Redesigning a Nanobody Interface Against Peptide Deformylase

The target was peptide deformylase, from an unclassified bacterium.

Target sequence: MFDLITYPNDILKQKTKDVKKVDKDIRKIVNEMKKIMKRNNGVGLAANQIGLDISIFIAESGNKILTFINPKILKFEGEKVLLEEGCLSLPNIWGKIKRYPKVEVEYLDLFGKKKKIKAQGFLAQIIQHEIDHLNGILFAEKAEKLYKIEEIDKQEALNK

Starting nanobody, numbered sequentially from its first residue: EVQLVESGGGLVQTGDSLRLSCAASGSTDGLFVMAWFRQAPGKQRELVARVMVWQRPQYADFAKVRFTISRDTAKQTVYLQMSSLRPEDTAVYYCAVGPGSFNYWGQGTQVTVSS

The structures and the verdicts on binding below were all computed; none was measured.

The first mutant carried three mutations, D29Y, Y59K and G100H. In the starting design, the template here, binder Asp29 formed salt bridges with target Lys96 and Lys145 and lay against Tyr147. Tyr59 and Gly100 made only marginal contact. My guess is that the trio weakens binding. In the model the binder shifted on the target. Tyr29 now met Leu83 and Phe122 and hydrogen-bonded to Gln125, while His100 reached Glu84 and Trp94. Binder Val53 lost its contacts with Glu84, Glu85 and Trp94. A likely factor is that tyrosine, being uncharged, could not replace aspartate's pairing with two lysines, though the three mutations were not separated. The template stayed as it was.

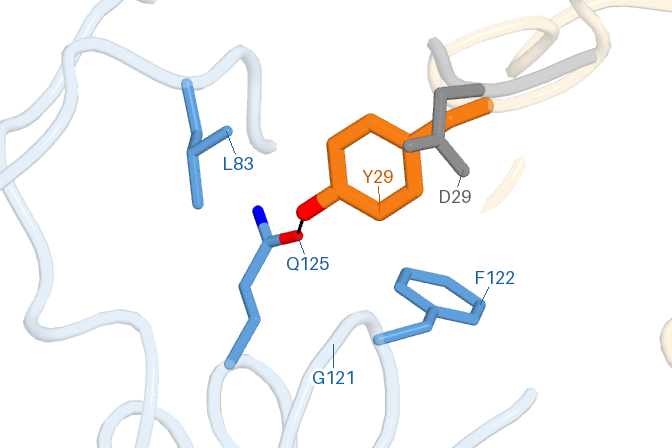
Close-up of D29Y, with the old side chain in gray, the new one in orange and target residues Leu83, Gly121, Phe122 and Gln125 in blue; the old binder is laid onto the new pose. Each close-up shows one of several predicted models, with close polar atoms joined by dashes; a bond that most other predictions lack is treated as absent in the text.

The second mutant changed one residue, F32Y. Phe32, in the first binding loop (CDR1), sat against target Trp94, Tyr147 and Ile149. Model output for F32Y: improved binding to the target. Tyr32 kept Trp94 and Ile149 but no longer touched Tyr147, so the contacts themselves do not explain the gain. Tyrosine keeps the aromatic ring and adds a polar hydroxyl, which may suit a site of mixed character. F32Y was carried into the template.

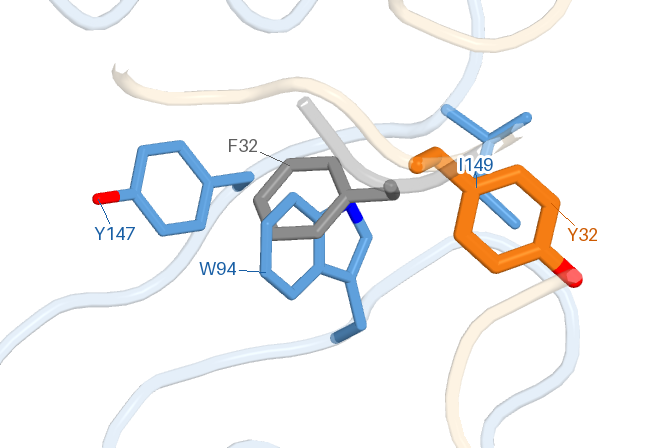
Close-up of F32Y beside target residues Trp94, Tyr147 and Ile149.

Next came L31F, V53I and R56V together. Leu31 only grazed target Trp94. Val53 was in contact with Glu84, Glu85 and Trp94. Arg56 formed a salt bridge with Glu60 and, through its own backbone, hydrogen bonds with Asn41. Applied to the template, this combination was predicted to disfavor binding strongly. The model could not place the mutant reliably, so no new contacts can be read. One plausible cost is the loss of arginine's charge opposite Glu60, since valine cannot form a salt bridge, but the combination does not prove it. The template was kept.

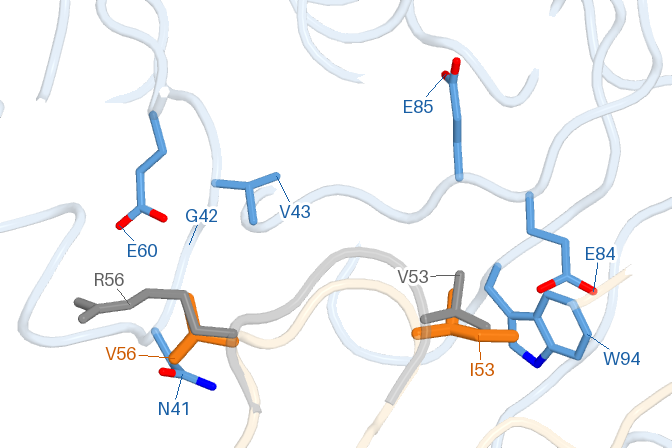
Close-up of R56V and V53I, with the mutant laid onto the earlier pose, near target residues Asn41, Gly42, Val43, Glu60, Glu84, Glu85 and Trp94.

Another triple mutant combined Y32F, V53T and Q55M. Tyr32 touched target Trp94 and Ile149, Val53 lay against Glu84, Glu85 and Trp94, and Gln55 brushed Asn41 and Val43. If you make these three mutations in this binder, predicted binding to the target goes down sharply. Phe32 kept both its neighbors, Thr53 gained a hydrogen bond to Glu84 but lost Trp94, and Met55 settled on Asn41. The pose shifted, and binder Pro99 lost its contacts with Glu150. Threonine is more polar than valine and may suit Trp94 less well, but the mutations cannot be ranked. The template did not change.

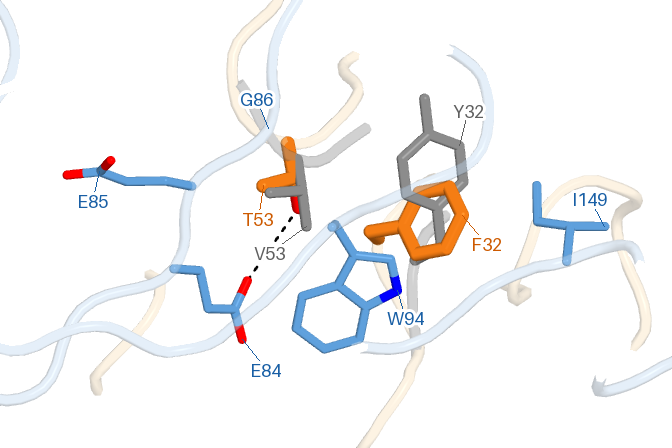
Close-up of V53T and Y32F near target residues Glu84, Glu85, Gly86, Trp94 and Ile149.

A single mutation, Y32E, then tested a charge at position 32, where Tyr32 rested on target Trp94 and Ile149. My guess is that Y32E weakens binding severely. Glu32 still touched both residues, but Pro99, elsewhere on the binder, lost its backbone pairing and packing with Glu150. Because the local contacts survived, the change in character is the better suspect: a negative charge probably sits poorly against a tryptophan and an isoleucine. The template kept its tyrosine.

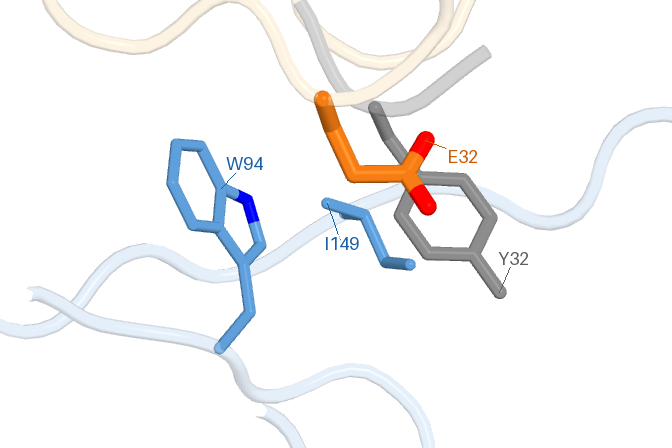
Close-up of Y32E beside target residues Trp94 and Ile149.

Y32L, again alone, replaced the same tyrosine and its contacts with Trp94 and Ile149 by a nonpolar side chain without a ring. Model output for Y32L: badly impaired binding to the target. Leu32 kept Trp94 but lost Ile149. The pose shifted, binder Asp29 lost its hydrogen bond and packing with Tyr147, and Pro99 lost its backbone bond with Glu150. Leucine is greasy enough for this surface but has no aromatic ring, and that may be what was missed. The mutation was not kept.

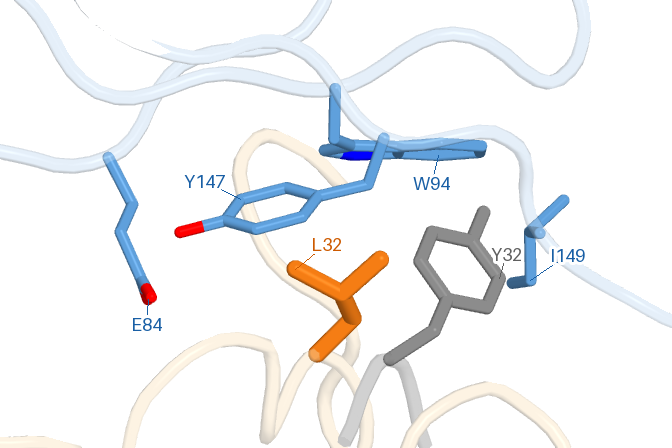
Close-up of Y32L near target residues Glu84, Trp94, Tyr147 and Ile149.

The following mutant joined D29H, R56Y and Y104S. Asp29 held target Lys96 and Lys145 by salt bridges and also hydrogen-bonded to Tyr147. Arg56 bridged to Glu60 and bonded with Asn41 through its backbone, while Tyr104 had no lasting contact with the target. Applied to the template, the set was predicted to disfavor binding by a wide margin. No dependable placement emerged, so the new contacts are unknown. Two charged partners were removed at once, D29H giving up a negative charge that faced lysines and R56Y a positive one that faced a glutamate; either loss could matter. The template stood.

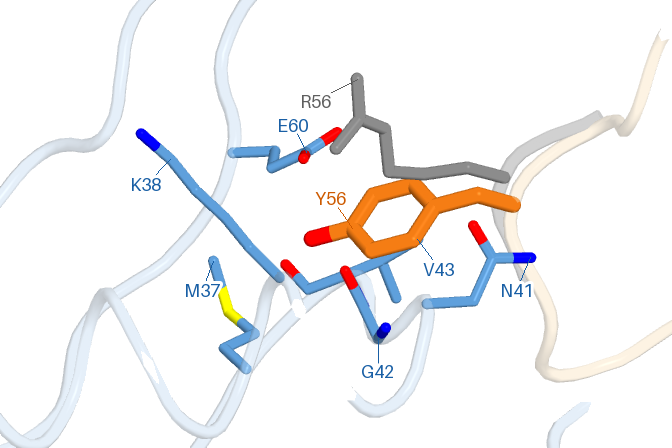
Close-up of R56Y, with the mutant laid onto the earlier pose, near target residues Met37, Lys38, Asn41, Gly42, Val43 and Glu60.

R56Y returned in a mutant with G30Y and L31V. Gly30 lightly touched target Trp94 and Tyr147, Leu31 lightly touched Trp94, and Arg56 had the same salt bridge to Glu60 and backbone bonds with Asn41. If you make these mutations in this binder, binding is expected to go down, and by a lot. Again the model gave no trustworthy pose. The loss of the positive charge facing Glu60 is a reasonable suspect, though the added bulk at position 30 was never tested apart from it. The template was retained.

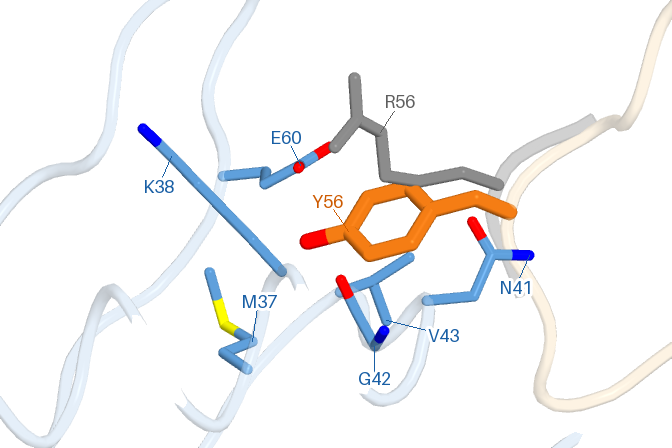
Close-up of R56Y in the mutant with G30Y and L31V, laid onto the earlier pose, near target residues Met37, Lys38, Asn41, Gly42, Val43 and Glu60.

Three peripheral positions changed together in Q55R, Q58E and G100S. Gln55 brushed target Asn41 and Val43, Gln58 brushed Asn41, and Gly100 brushed Glu150. My guess is that this set leaves binding about unchanged. Arg55 hydrogen-bonded to the backbone of Asn40 and lay on Leu88, Glu58 hydrogen-bonded to Asn41, and Ser100 met Glu150. Against that, Arg56 lost a backbone bond to Asn41 and Pro99 lost its contacts with Glu150. The gains and losses may have offset each other. The template was not replaced.

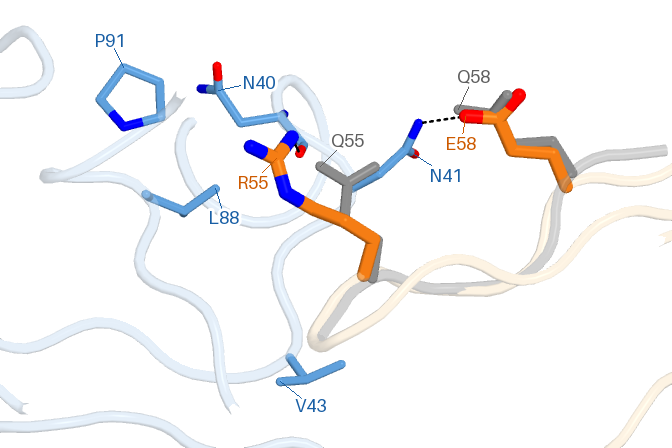
Close-up of Q55R and Q58E near target residues Asn40, Asn41, Val43, Leu88 and Pro91.

The next mutant held G30S, Y32Q and V53L. Gly30 grazed target Trp94 and Tyr147, Tyr32 rested on Trp94 and Ile149, and Val53 touched Glu84, Glu85 and Trp94. Model output for the trio: heavily impaired binding to the target. The binder adopted a different pose, in which Gln32 hydrogen-bonded to the backbone of Glu84 and touched Trp94 and Phe122, Leu53 moved to Val43 and Phe122, and Ser30 had no lasting contact. Glutamine is polar but not aromatic, which may have cost the site at position 32, although V53L could have contributed. The template remained.

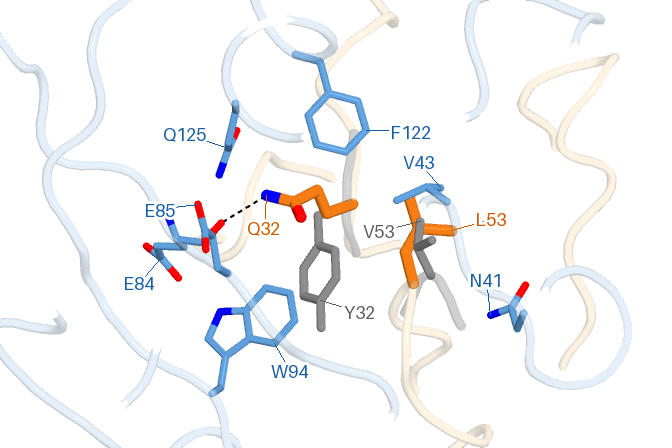
Close-up of V53L and Y32Q, with the old binder laid onto the new pose, near target residues Asn41, Val43, Glu84, Glu85, Trp94, Phe122 and Gln125.

L31Y, Q55L and R56K were then combined. Leu31 and Gln55 made only light contact, with target Trp94 and with Asn41 and Val43 respectively, whereas Arg56 had its salt bridge to Glu60 and backbone bonds with Asn41. Applied to the template, the combination was predicted to be binding-neutral. Lys56 reproduced all of arginine's listed contacts, and Tyr31 and Leu55 still touched the target only lightly. Asp29 lost its hydrogen bond to Tyr147, and Thr73 its contact with Glu84. Lysine probably served because it carries the same positive charge. The template went forward unchanged.

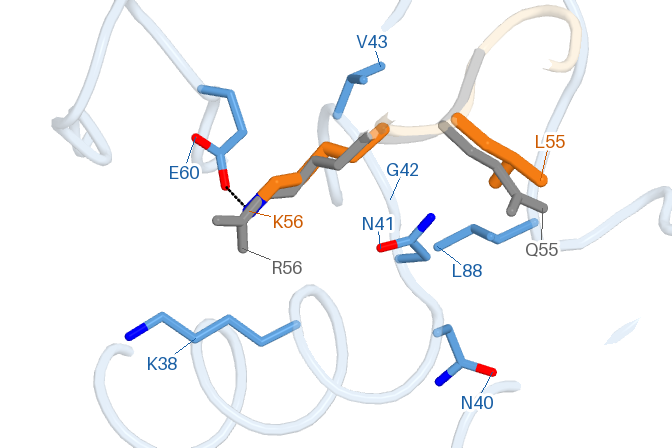
Close-up of R56K and Q55L near target residues Lys38, Asn40, Asn41, Gly42, Val43, Glu60 and Leu88.

Another mutant carried W54L, Q58T and G100S. Trp54 lay among target residues Val43, Glu85, Gly86, Phe122, Gln125, Ile126 and His129, and its side chain hydrogen-bonded to the backbone of Gly86. Gln58 and Gly100 made slight contact with Asn41 and Glu150. If you make these mutations in this binder, binding is predicted to drop steeply. The model found no reliable pose. Leucine is smaller than tryptophan and cannot make its side-chain hydrogen bond, so W54L is the likeliest cause, though not an isolated one. The template was kept.

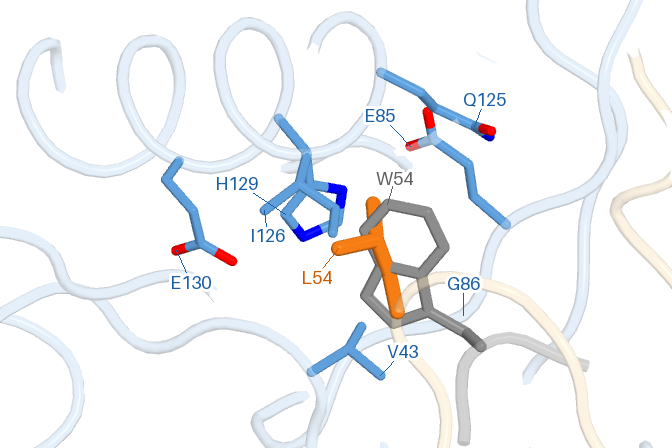
Close-up of W54L near target residues Val43, Glu85, Gly86, Gln125, Ile126, His129 and Glu130.

G30Q, L31F and Y104Q made up the next mutant. Gly30 grazed target Trp94 and Tyr147, Leu31 grazed Trp94, and Tyr104 had no lasting contact. My guess is that the three together leave binding about where it was. Gln30 and Phe31 each touched Trp94 only lightly, and Gln104 remained without a partner. Side chains that contribute little contact before and after would be expected to change little. The template stayed in place.

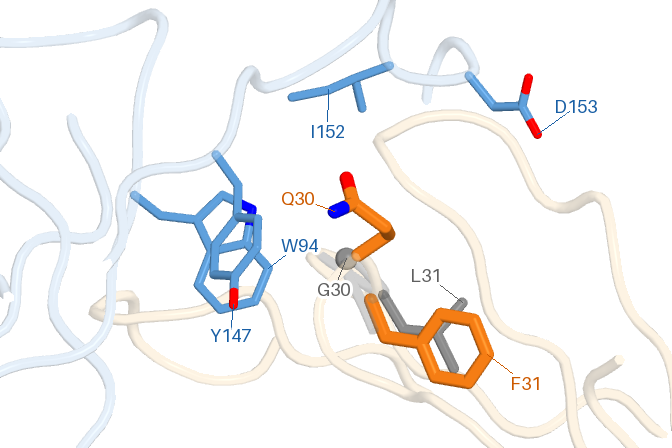
Close-up of G30Q and L31F near target residues Trp94, Tyr147, Ile152 and Asp153.

The mutant after that combined G30S, M52K and Q55M. Gly30 and Gln55 made slight contact, the first with target Trp94 and Tyr147 and the second with Asn41 and Val43; Met52 had no lasting partner. Model output for this set: improved binding to the target. Ser30 now rested on Tyr147 and Met55 on Asn41, Lys52 came near Glu156, and binder Arg50 formed a salt bridge with that same glutamate. Arg56 lost one backbone bond to Asn41. Positive charge near Glu156 may have helped, but the three mutations share the credit. All three entered the template.

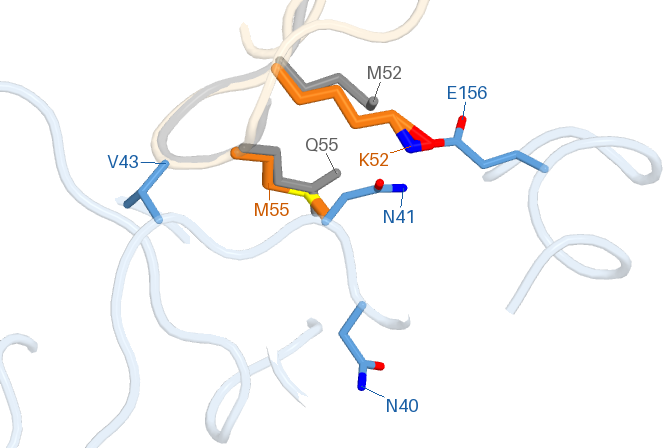
Close-up of Q55M and M52K near target residues Asn40, Asn41, Val43 and Glu156.

P99R changed a residue in the third loop (CDR3), where Pro99 paired backbone to backbone with target Glu150 and lay against it. Applied to the template, P99R was predicted to be close to binding-neutral. Arg99 kept both contacts and added a salt bridge to Glu150. The contacts do not explain why this extra pairing of opposite charges brought no gain. The template kept its proline.

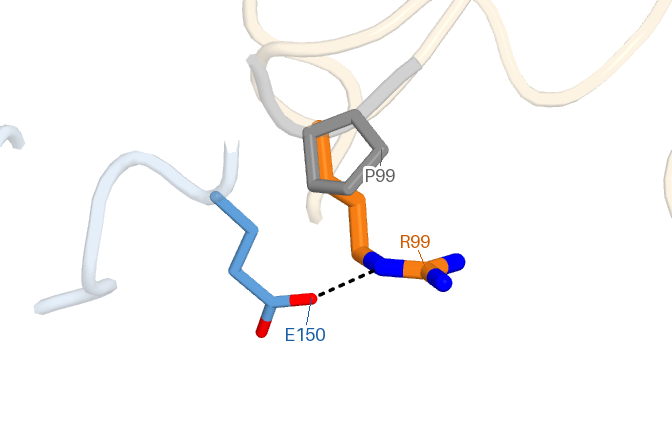
Close-up of P99R beside target residue Glu150.

The best design was therefore the template with F32Y, G30S, M52K and Q55M, predicted to bind far better than the starting nanobody.

Final sequence: EVQLVESGGGLVQTGDSLRLSCAASGSTDSLYVMAWFRQAPGKQRELVARVKVWMRPQYADFAKVRFTISRDTAKQTVYLQMSSLRPEDTAVYYCAVGPGSFNYWGQGTQVTVSS

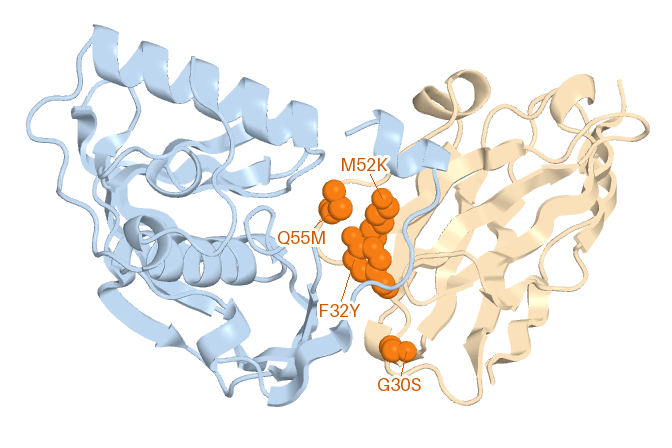
The whole final complex, with the target in pale blue, the binder in pale orange and the side chains that differ from the start as orange spheres.

For this target, the predictions favor a binder built around a few demanding positions. Position 32 wants a tyrosine against Trp94 and Ile149: phenylalanine was weaker when compared alone, and glutamate and leucine, also tested alone, were much worse. Position 54 appears to want tryptophan, whose broad contacts and bond to Gly86 were lost from view when leucine came in with two other mutations. Position 56 seems to want a positive charge facing Glu60; lysine was tolerated, while valine and tyrosine appeared only in mutants that fared far worse. Position 29 probably wants aspartate facing Lys96 and Lys145, since both replacements came in weaker combinations. Valine at 53 is the cautious choice, because isoleucine, threonine and leucine all appeared in poor combinations, though never alone.

Elsewhere the predictions allow more freedom. Positions 55 and 58 accepted other side chains in neutral combinations, and position 31 accepted phenylalanine and tyrosine. Serine at 30, lysine at 52 and methionine at 55 belonged to a favorable set, but serine and methionine also appeared in poor ones, so their worth depends on context. Positive charge near Glu156 looks promising; more of it at Glu150 brought no predicted gain. What the predictions most advise against is putting a charge or a ringless side chain at position 32, or giving up the charged partners of Glu60 and the two lysines.